# Mutating a minibinder against a Paramecium transmembrane protein

The target is a Paramecium transmembrane protein, or possibly one domain of it: MYSKTLRNISKIIYNCTQQSKDFGFDAEYLYHPQNPLNFVNGKSILYESQLFNRVRNYYILVTAFGGYVTYFSAKKLYNYQNRSLVGILFYFGILGITFRSMRNIQTQYQRLLIQIDLLPCGRKVLIQYPNIYGLTSSKQIDIATISRPKDVYEKNLQKMEHVFPIIMDMQLQYLHRNPDFIVNKEILPAVMNAKYIKVD

The starting binder, our first reference, is: SIEDIVLRVVKELGGGVPSSKIYRAISVSKLLRRNGFALSAENVAEIARKLMTEEDEEDLEEVTKLVLDAVEARRAAQ

Here is the predicted structure of the unmutated complex.
């Protein structure tokens, strides 16, 4: 059974198709490479983080420390020997802060991009990013979905001096602002401006 | 402009829309418009409204698949 939202959006798309005029790509949305693209195993690397292993090790250590603080605080509350309300509120406060901090760190870690590869069609990229288990996940995304987030809907953007925030396929992602991580200095900026890449 | 339309819808809904729904509305609208669907500002606003008020994540994923399939079908027709 299709949901009400699925039906409504399907109707909008159908009506736009019936009333739409076809548009070809124009120069504003298509980038013509000045240097030849090299595809190895069906991919051309645009961006590769050299700090991912260090960031992963930091994430593991912080997660383990947060787990220890959680265990210690819970043990103190279970074995509560003081009748002080202040003591009880103190350990619940620590648990609350620890949970909030760990969730925030987990979210930031999952947003860091490990690698971006251009696919041969020139319309999609393959992105690799970490998952919560310390492994990597990958996803093909359409370049047209790439956009810059605005401060209005993501309040921490101005504090991101070391990473470049970008929306990719409905998710906020981060690239390091280190130019040494950029493998293709011509194509990556075009992709970040949501331009399709002419291959051949 | 798509981003501005989406932010206007967030304001109309009284704010408090999770960022993930905002990102979905932007990405879906941009993907459709870039691939030849003549979305007016009202069409973008209506899509954003529906995506931002839907609470079932499976339904949101089905809408995403619908949009991707429609884009690929339109590309194949060209």

All structures here, and all judgments of whether a mutation helps, harms or preserves binding, are computed rather than measured.

## Leu31Val, Thr64Leu and Arg74Ile

What happens when the binder takes Leu31Val, Thr64Leu and Arg74Ile together? Binding is predicted to weaken greatly. In the reference, Leu31 rests against target Asp142 and Thr145, Thr64 meets target Met170, and Arg74 skims the target around Ser20. The mutant cannot be placed reliably, so its contacts are unknown, and no single mutation can be blamed.

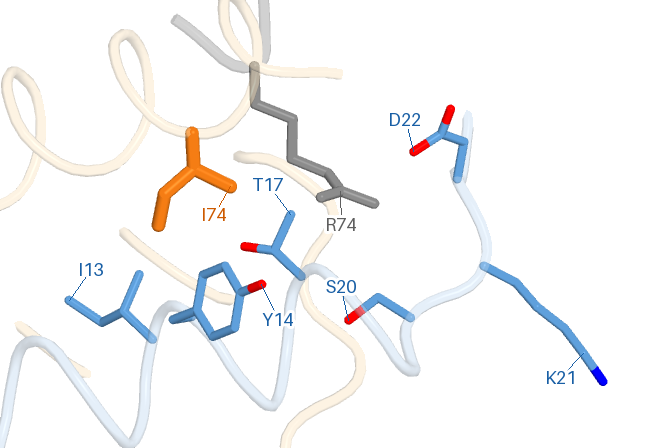
Arg74Ile, overlaid on the reference pose, with the old side chain gray, the new one orange and target residues including Thr17, Ser20, Lys21 and Asp22 blue. Each close-up shows one of several predicted models, with close polar atoms joined by dashes; the text counts only contacts that most of the models share.

## Ser20Tyr

How does a tyrosine fare in place of binder Ser20, in helix 2? It is predicted to weaken binding. The serine has no consistent contact with the target, and the mutant's placement is uncertain, so the contacts do not explain the loss.

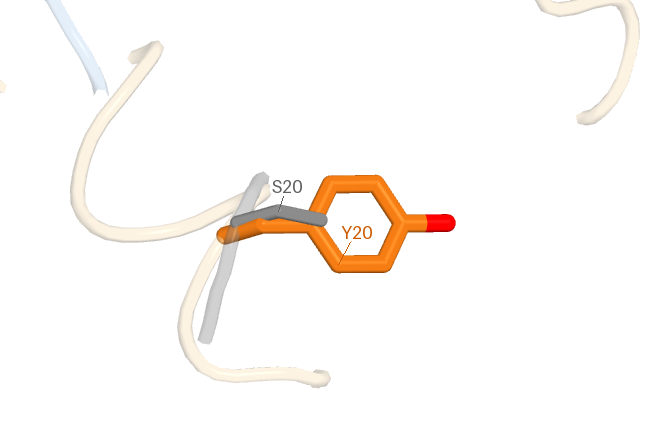
Ser20Tyr, with no target residue near enough to draw.

## Arg34His

What does Arg34His do, farther along helix 2? It is predicted to strengthen binding greatly, and this mutant becomes the reference. The arginine hydrogen-bonds to the backbones of target Tyr29 and Ala194 and lies against Tyr29 and Ala144. Histidine keeps all but the bond to Tyr29 and adds packing with target Tyr196. A compact ring may suit this tyrosine-lined site better than a long, flexible chain, even though binder Tyr23 and Ser27 lose some contacts.

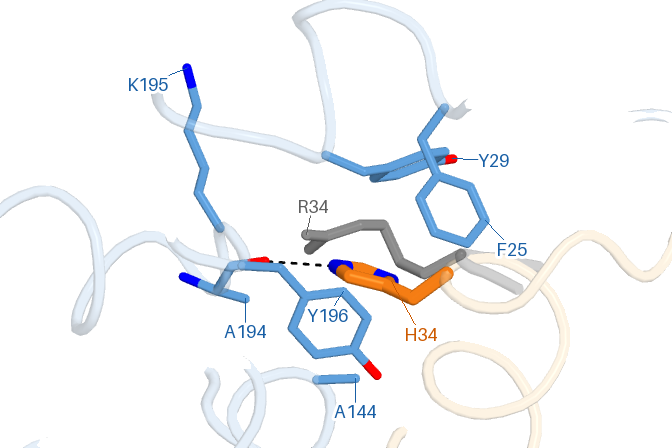
Arg34His among target Tyr29, Ala144, Ala194 and Tyr196.

## Arg24Tyr

Does Arg24Tyr, in the same helix, change anything? Predicted binding weakens sharply. Both side chains touch target Met170, which gains contact with binder Ser27 and loses it with binder Thr64. These modest shifts do not account for so large an effect.

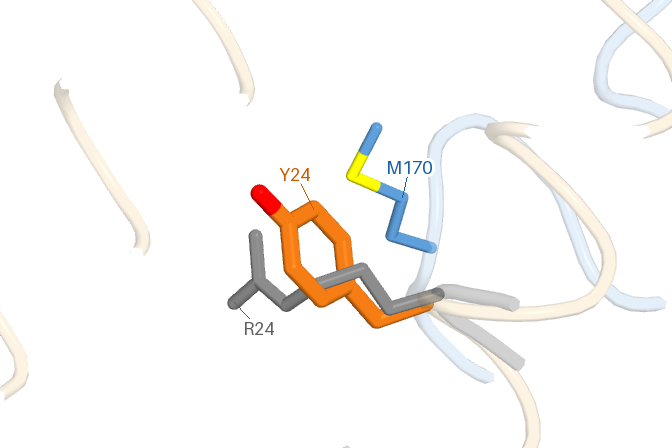
Arg24Tyr beside target Met170.

## Leu51Ile

What if binder Leu51, in helix 3, becomes its isomer isoleucine? Binding is predicted to stay about the same. Leucine sits against target Ile9, whereas isoleucine only grazes it, and binder Thr64 loses touch with target Met170. Close packing at position 51 seems dispensable, but the reference keeps its leucine.

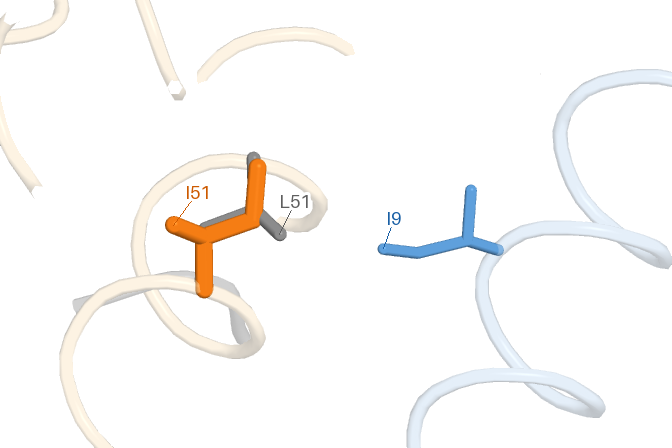
Leu51Ile beside target Ile9.

## Glu54Pro

How does Glu54Pro affect the binder, in the loop after helix 3? It leaves predicted binding essentially unchanged and is not kept. The glutamate touches and hydrogen-bonds to target Thr5, while proline has no lasting partner. Binder contacts with target Ser3 and Leu6 also slip, but binder Arg33 gains a hydrogen bond to target Tyr29, and Ser27 meets target Met170. The gains may offset the losses.

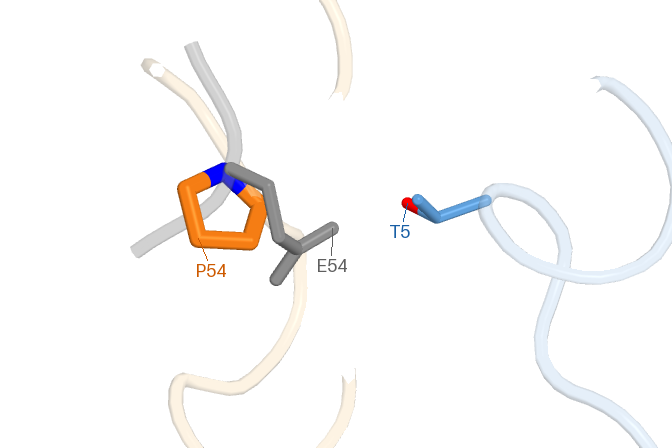
Glu54Pro near target Thr5.

## Lys50Gln, Asp59Val and Leu68Lys

What comes of combining Lys50Gln in helix 3 with Asp59Val and Leu68Lys in helix 4? The set is predicted to strengthen binding, and all three enter the reference. Gln50 retains the lysine's packing against target Asn8 and Ile9 and adds a hydrogen bond to Asn8. Val59 touches target Ser3, as the aspartate does. Lys68 forms a salt bridge with target Asp169, where leucine has no regular partner. Binder Tyr23 and Ser27 also recover contacts with target Leu172 and Met170, respectively. The new polar pairings plausibly help, though no mutation is tested alone.

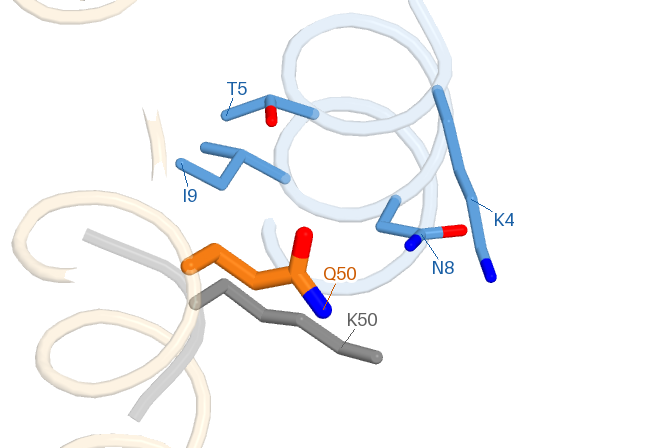
Lys50Gln with target Lys4, Thr5, Asn8 and Ile9.

## Leu31Ser

What follows when binder Leu31 becomes serine? The prediction is weaker binding. Leucine lies against target Asp142 and Thr145, which serine scarcely reaches, and binder Ser27 loses its hydrogen bond to the backbone of target Met170. Even beside polar residues, this position appears to need nonpolar bulk.

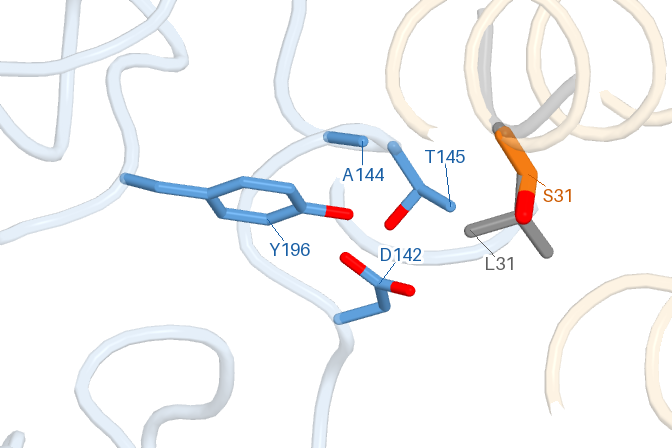
Leu31Ser facing target Asp142, Ala144, Thr145 and Tyr196.

## Val28Leu

Does the extra carbon of Val28Leu matter in helix 2? It is predicted to strengthen binding, and the mutant takes over as the reference. Valine makes no sustained target contact, but leucine reaches target Met170, whose flexible, nonpolar side chain is a natural partner. Hydrogen bonds also appear from binder Glu3 to target Ser147 and from binder Ser27 to the backbone of target Thr145, so the benefit may extend beyond local packing.

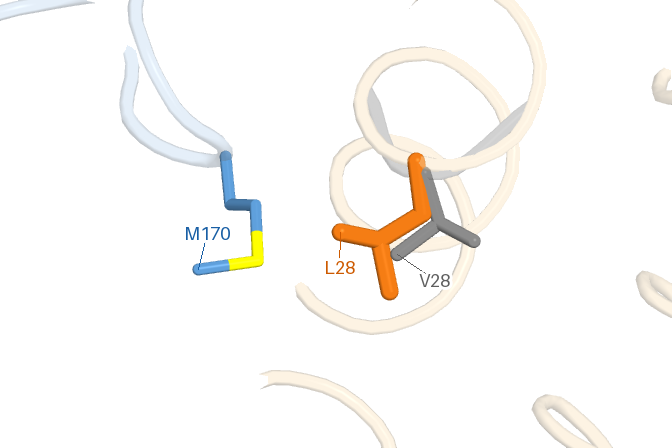
Val28Leu next to target Met170.

## Glu3His, Leu32His and Val59Ile

How does the binder respond to Glu3His, Leu32His and Val59Ile at once? Modelled binding becomes much weaker. In the reference, Glu3 hydrogen-bonds to target Ser147, Leu32 contacts target Ile13, and Val59 meets target Ser3 and Thr5. No dependable arrangement emerges for the mutant. A polar histidine facing Ile13 could be costly, but its effect cannot be separated from the others.

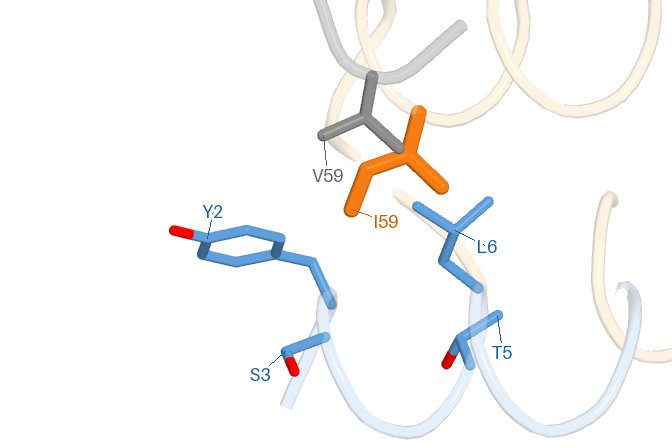
Val59Ile near target Tyr2, Ser3, Thr5 and Leu6.

## Tyr23Glu, Arg74Lys and Arg75Met

Where do Tyr23Glu in helix 2 and Arg74Lys and Arg75Met in helix 4 lead? Together they are predicted to weaken binding severely. Tyr23 spans target Tyr153, Ile167, Met170 and Leu172 and hydrogen-bonds to Glu154, while glutamate retains only Tyr153 and Ile167. Lys74 lacks the arginine's hydrogen bond to target Ser20. Met75 still touches target Arg123 and removes a positive charge from beside it, but gives up a salt bridge to target Asp142 and a hydrogen bond to Tyr196. Lost aromatic packing and lost polar pairings may both contribute.

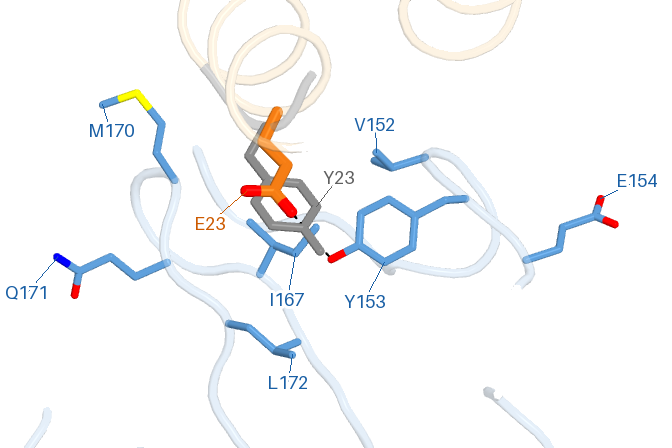
Tyr23Glu among target Tyr153, Glu154, Ile167, Met170 and Leu172.

## Asn43Asp, Leu51Ile and Lys68Tyr

What is the effect of Asn43Asp, Leu51Ile and Lys68Tyr, across helices 3 and 4? Predicted binding holds roughly level, and the reference stands. Asp43 preserves the asparagine's contact with target Ile12, and Ile51 again only brushes target Ile9. Tyr68 replaces the salt bridge to target Asp169 with a hydrogen bond. Binder Glu72 loses its salt bridge to target Lys124, while added packing against target Leu6 and Ile9 perhaps compensates.

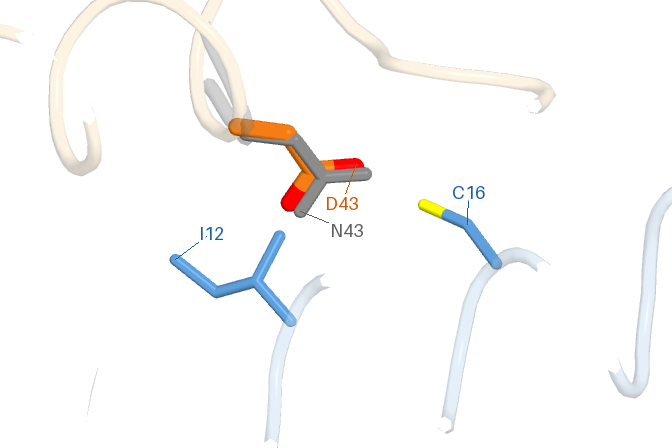
Asn43Asp beside target Ile12 and Cys16.

## Lys30Met

What if methionine replaces binder Lys30 in helix 2? This mutation is predicted to weaken binding. Lysine donates a hydrogen bond to the backbone of target Ile146. Methionine's side chain cannot, and it makes only glancing contact with target Ala144 and Ala194. Binder Glu3 also loses its bond to target Ser147. These losses apparently outweigh a new bond between binder Arg33 and target Tyr29.

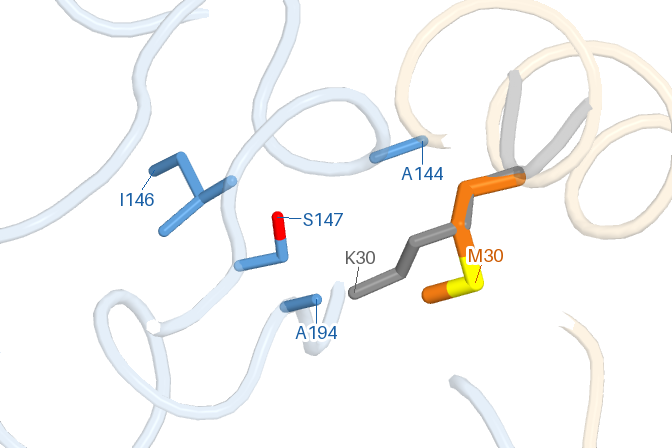
Lys30Met with target Ala144, Ile146, Ser147 and Ala194.

## Asn35His

How does Asn35His fare, next to binder His34? Binding is expected to weaken. Asparagine hydrogen-bonds to target Tyr196, whereas histidine hardly engages that residue or target Asp142. Binder Arg33 also parts from target Tyr29, and Glu72 from target Lys124. The larger ring probably cannot reproduce the amide's bonding geometry.

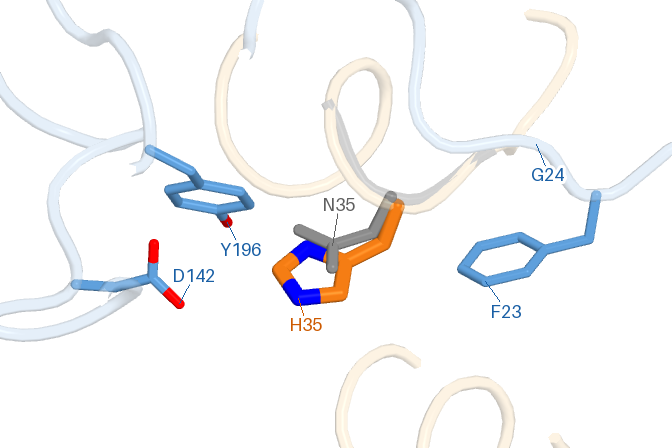
Asn35His near target Phe23, Gly24, Asp142 and Tyr196.

## Gly16Asp

Does Gly16Asp, in the loop after helix 1, make a difference? Computed binding is about the same, and the mutation is not adopted. Neither residue keeps contact with the target, which may explain the tolerance, although binder Asn35 gains some packing against target Tyr196.

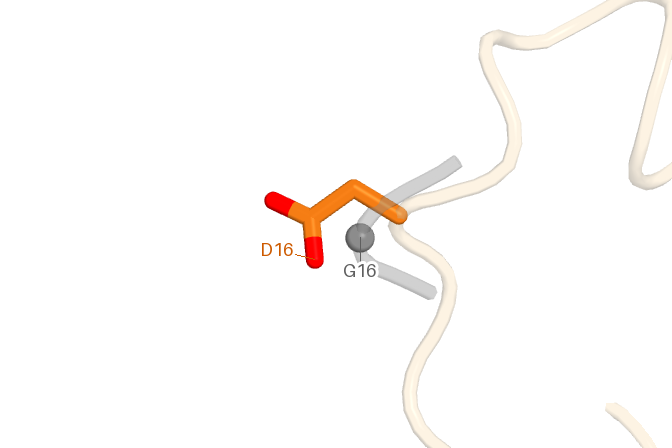
Gly16Asp, with no target residue within drawing distance.

## The best design and what the predictions favor

The best design carries Val28Leu, Arg34His, Lys50Gln, Asp59Val and Leu68Lys. It is predicted to bind far more strongly than the start, through a confidently modelled interface.

Its sequence is: SIEDIVLRVVKELGGGVPSSKIYRAISLSKLLRHNGFALSAENVAEIARQLMTEEDEEVLEEVTKLVKDAVEARRAAQ

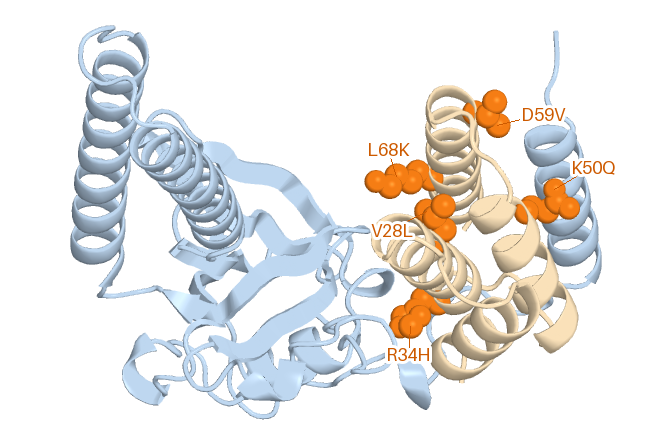
The final complex, with the target pale blue, the binder pale orange and the side chains that differ from the start as orange spheres.

The predictions favor a binder whose helix 2 combines nonpolar packing with well-placed hydrogen bonds. For packing, they prefer leucine at 28 to reach target Met170, leucine at 31 against target Asp142 and Thr145, and histidine at 34 against target Tyr29 and Tyr196. For hydrogen bonds, they prefer lysine at 30 for the backbone of target Ile146 and asparagine at 35 for target Tyr196. Arginine is strongly preferred to tyrosine at 24, for reasons the contacts leave unclear.

Evidence from combined mutations is less specific, but it supports Gln50, Val59 and Lys68 as a set, facing target Asn8, Ser3 and Asp169. It also suggests keeping the binder's aromatic Tyr23, its nonpolar Leu32, and Arg75 opposite target Asp142.

Binder positions 16, 51 and 54 tolerate the replacements tried. The predictions argue against tyrosine at 20 or 24, shrinking Leu31, and giving up the hydrogen bonds of Lys30 or Asn35.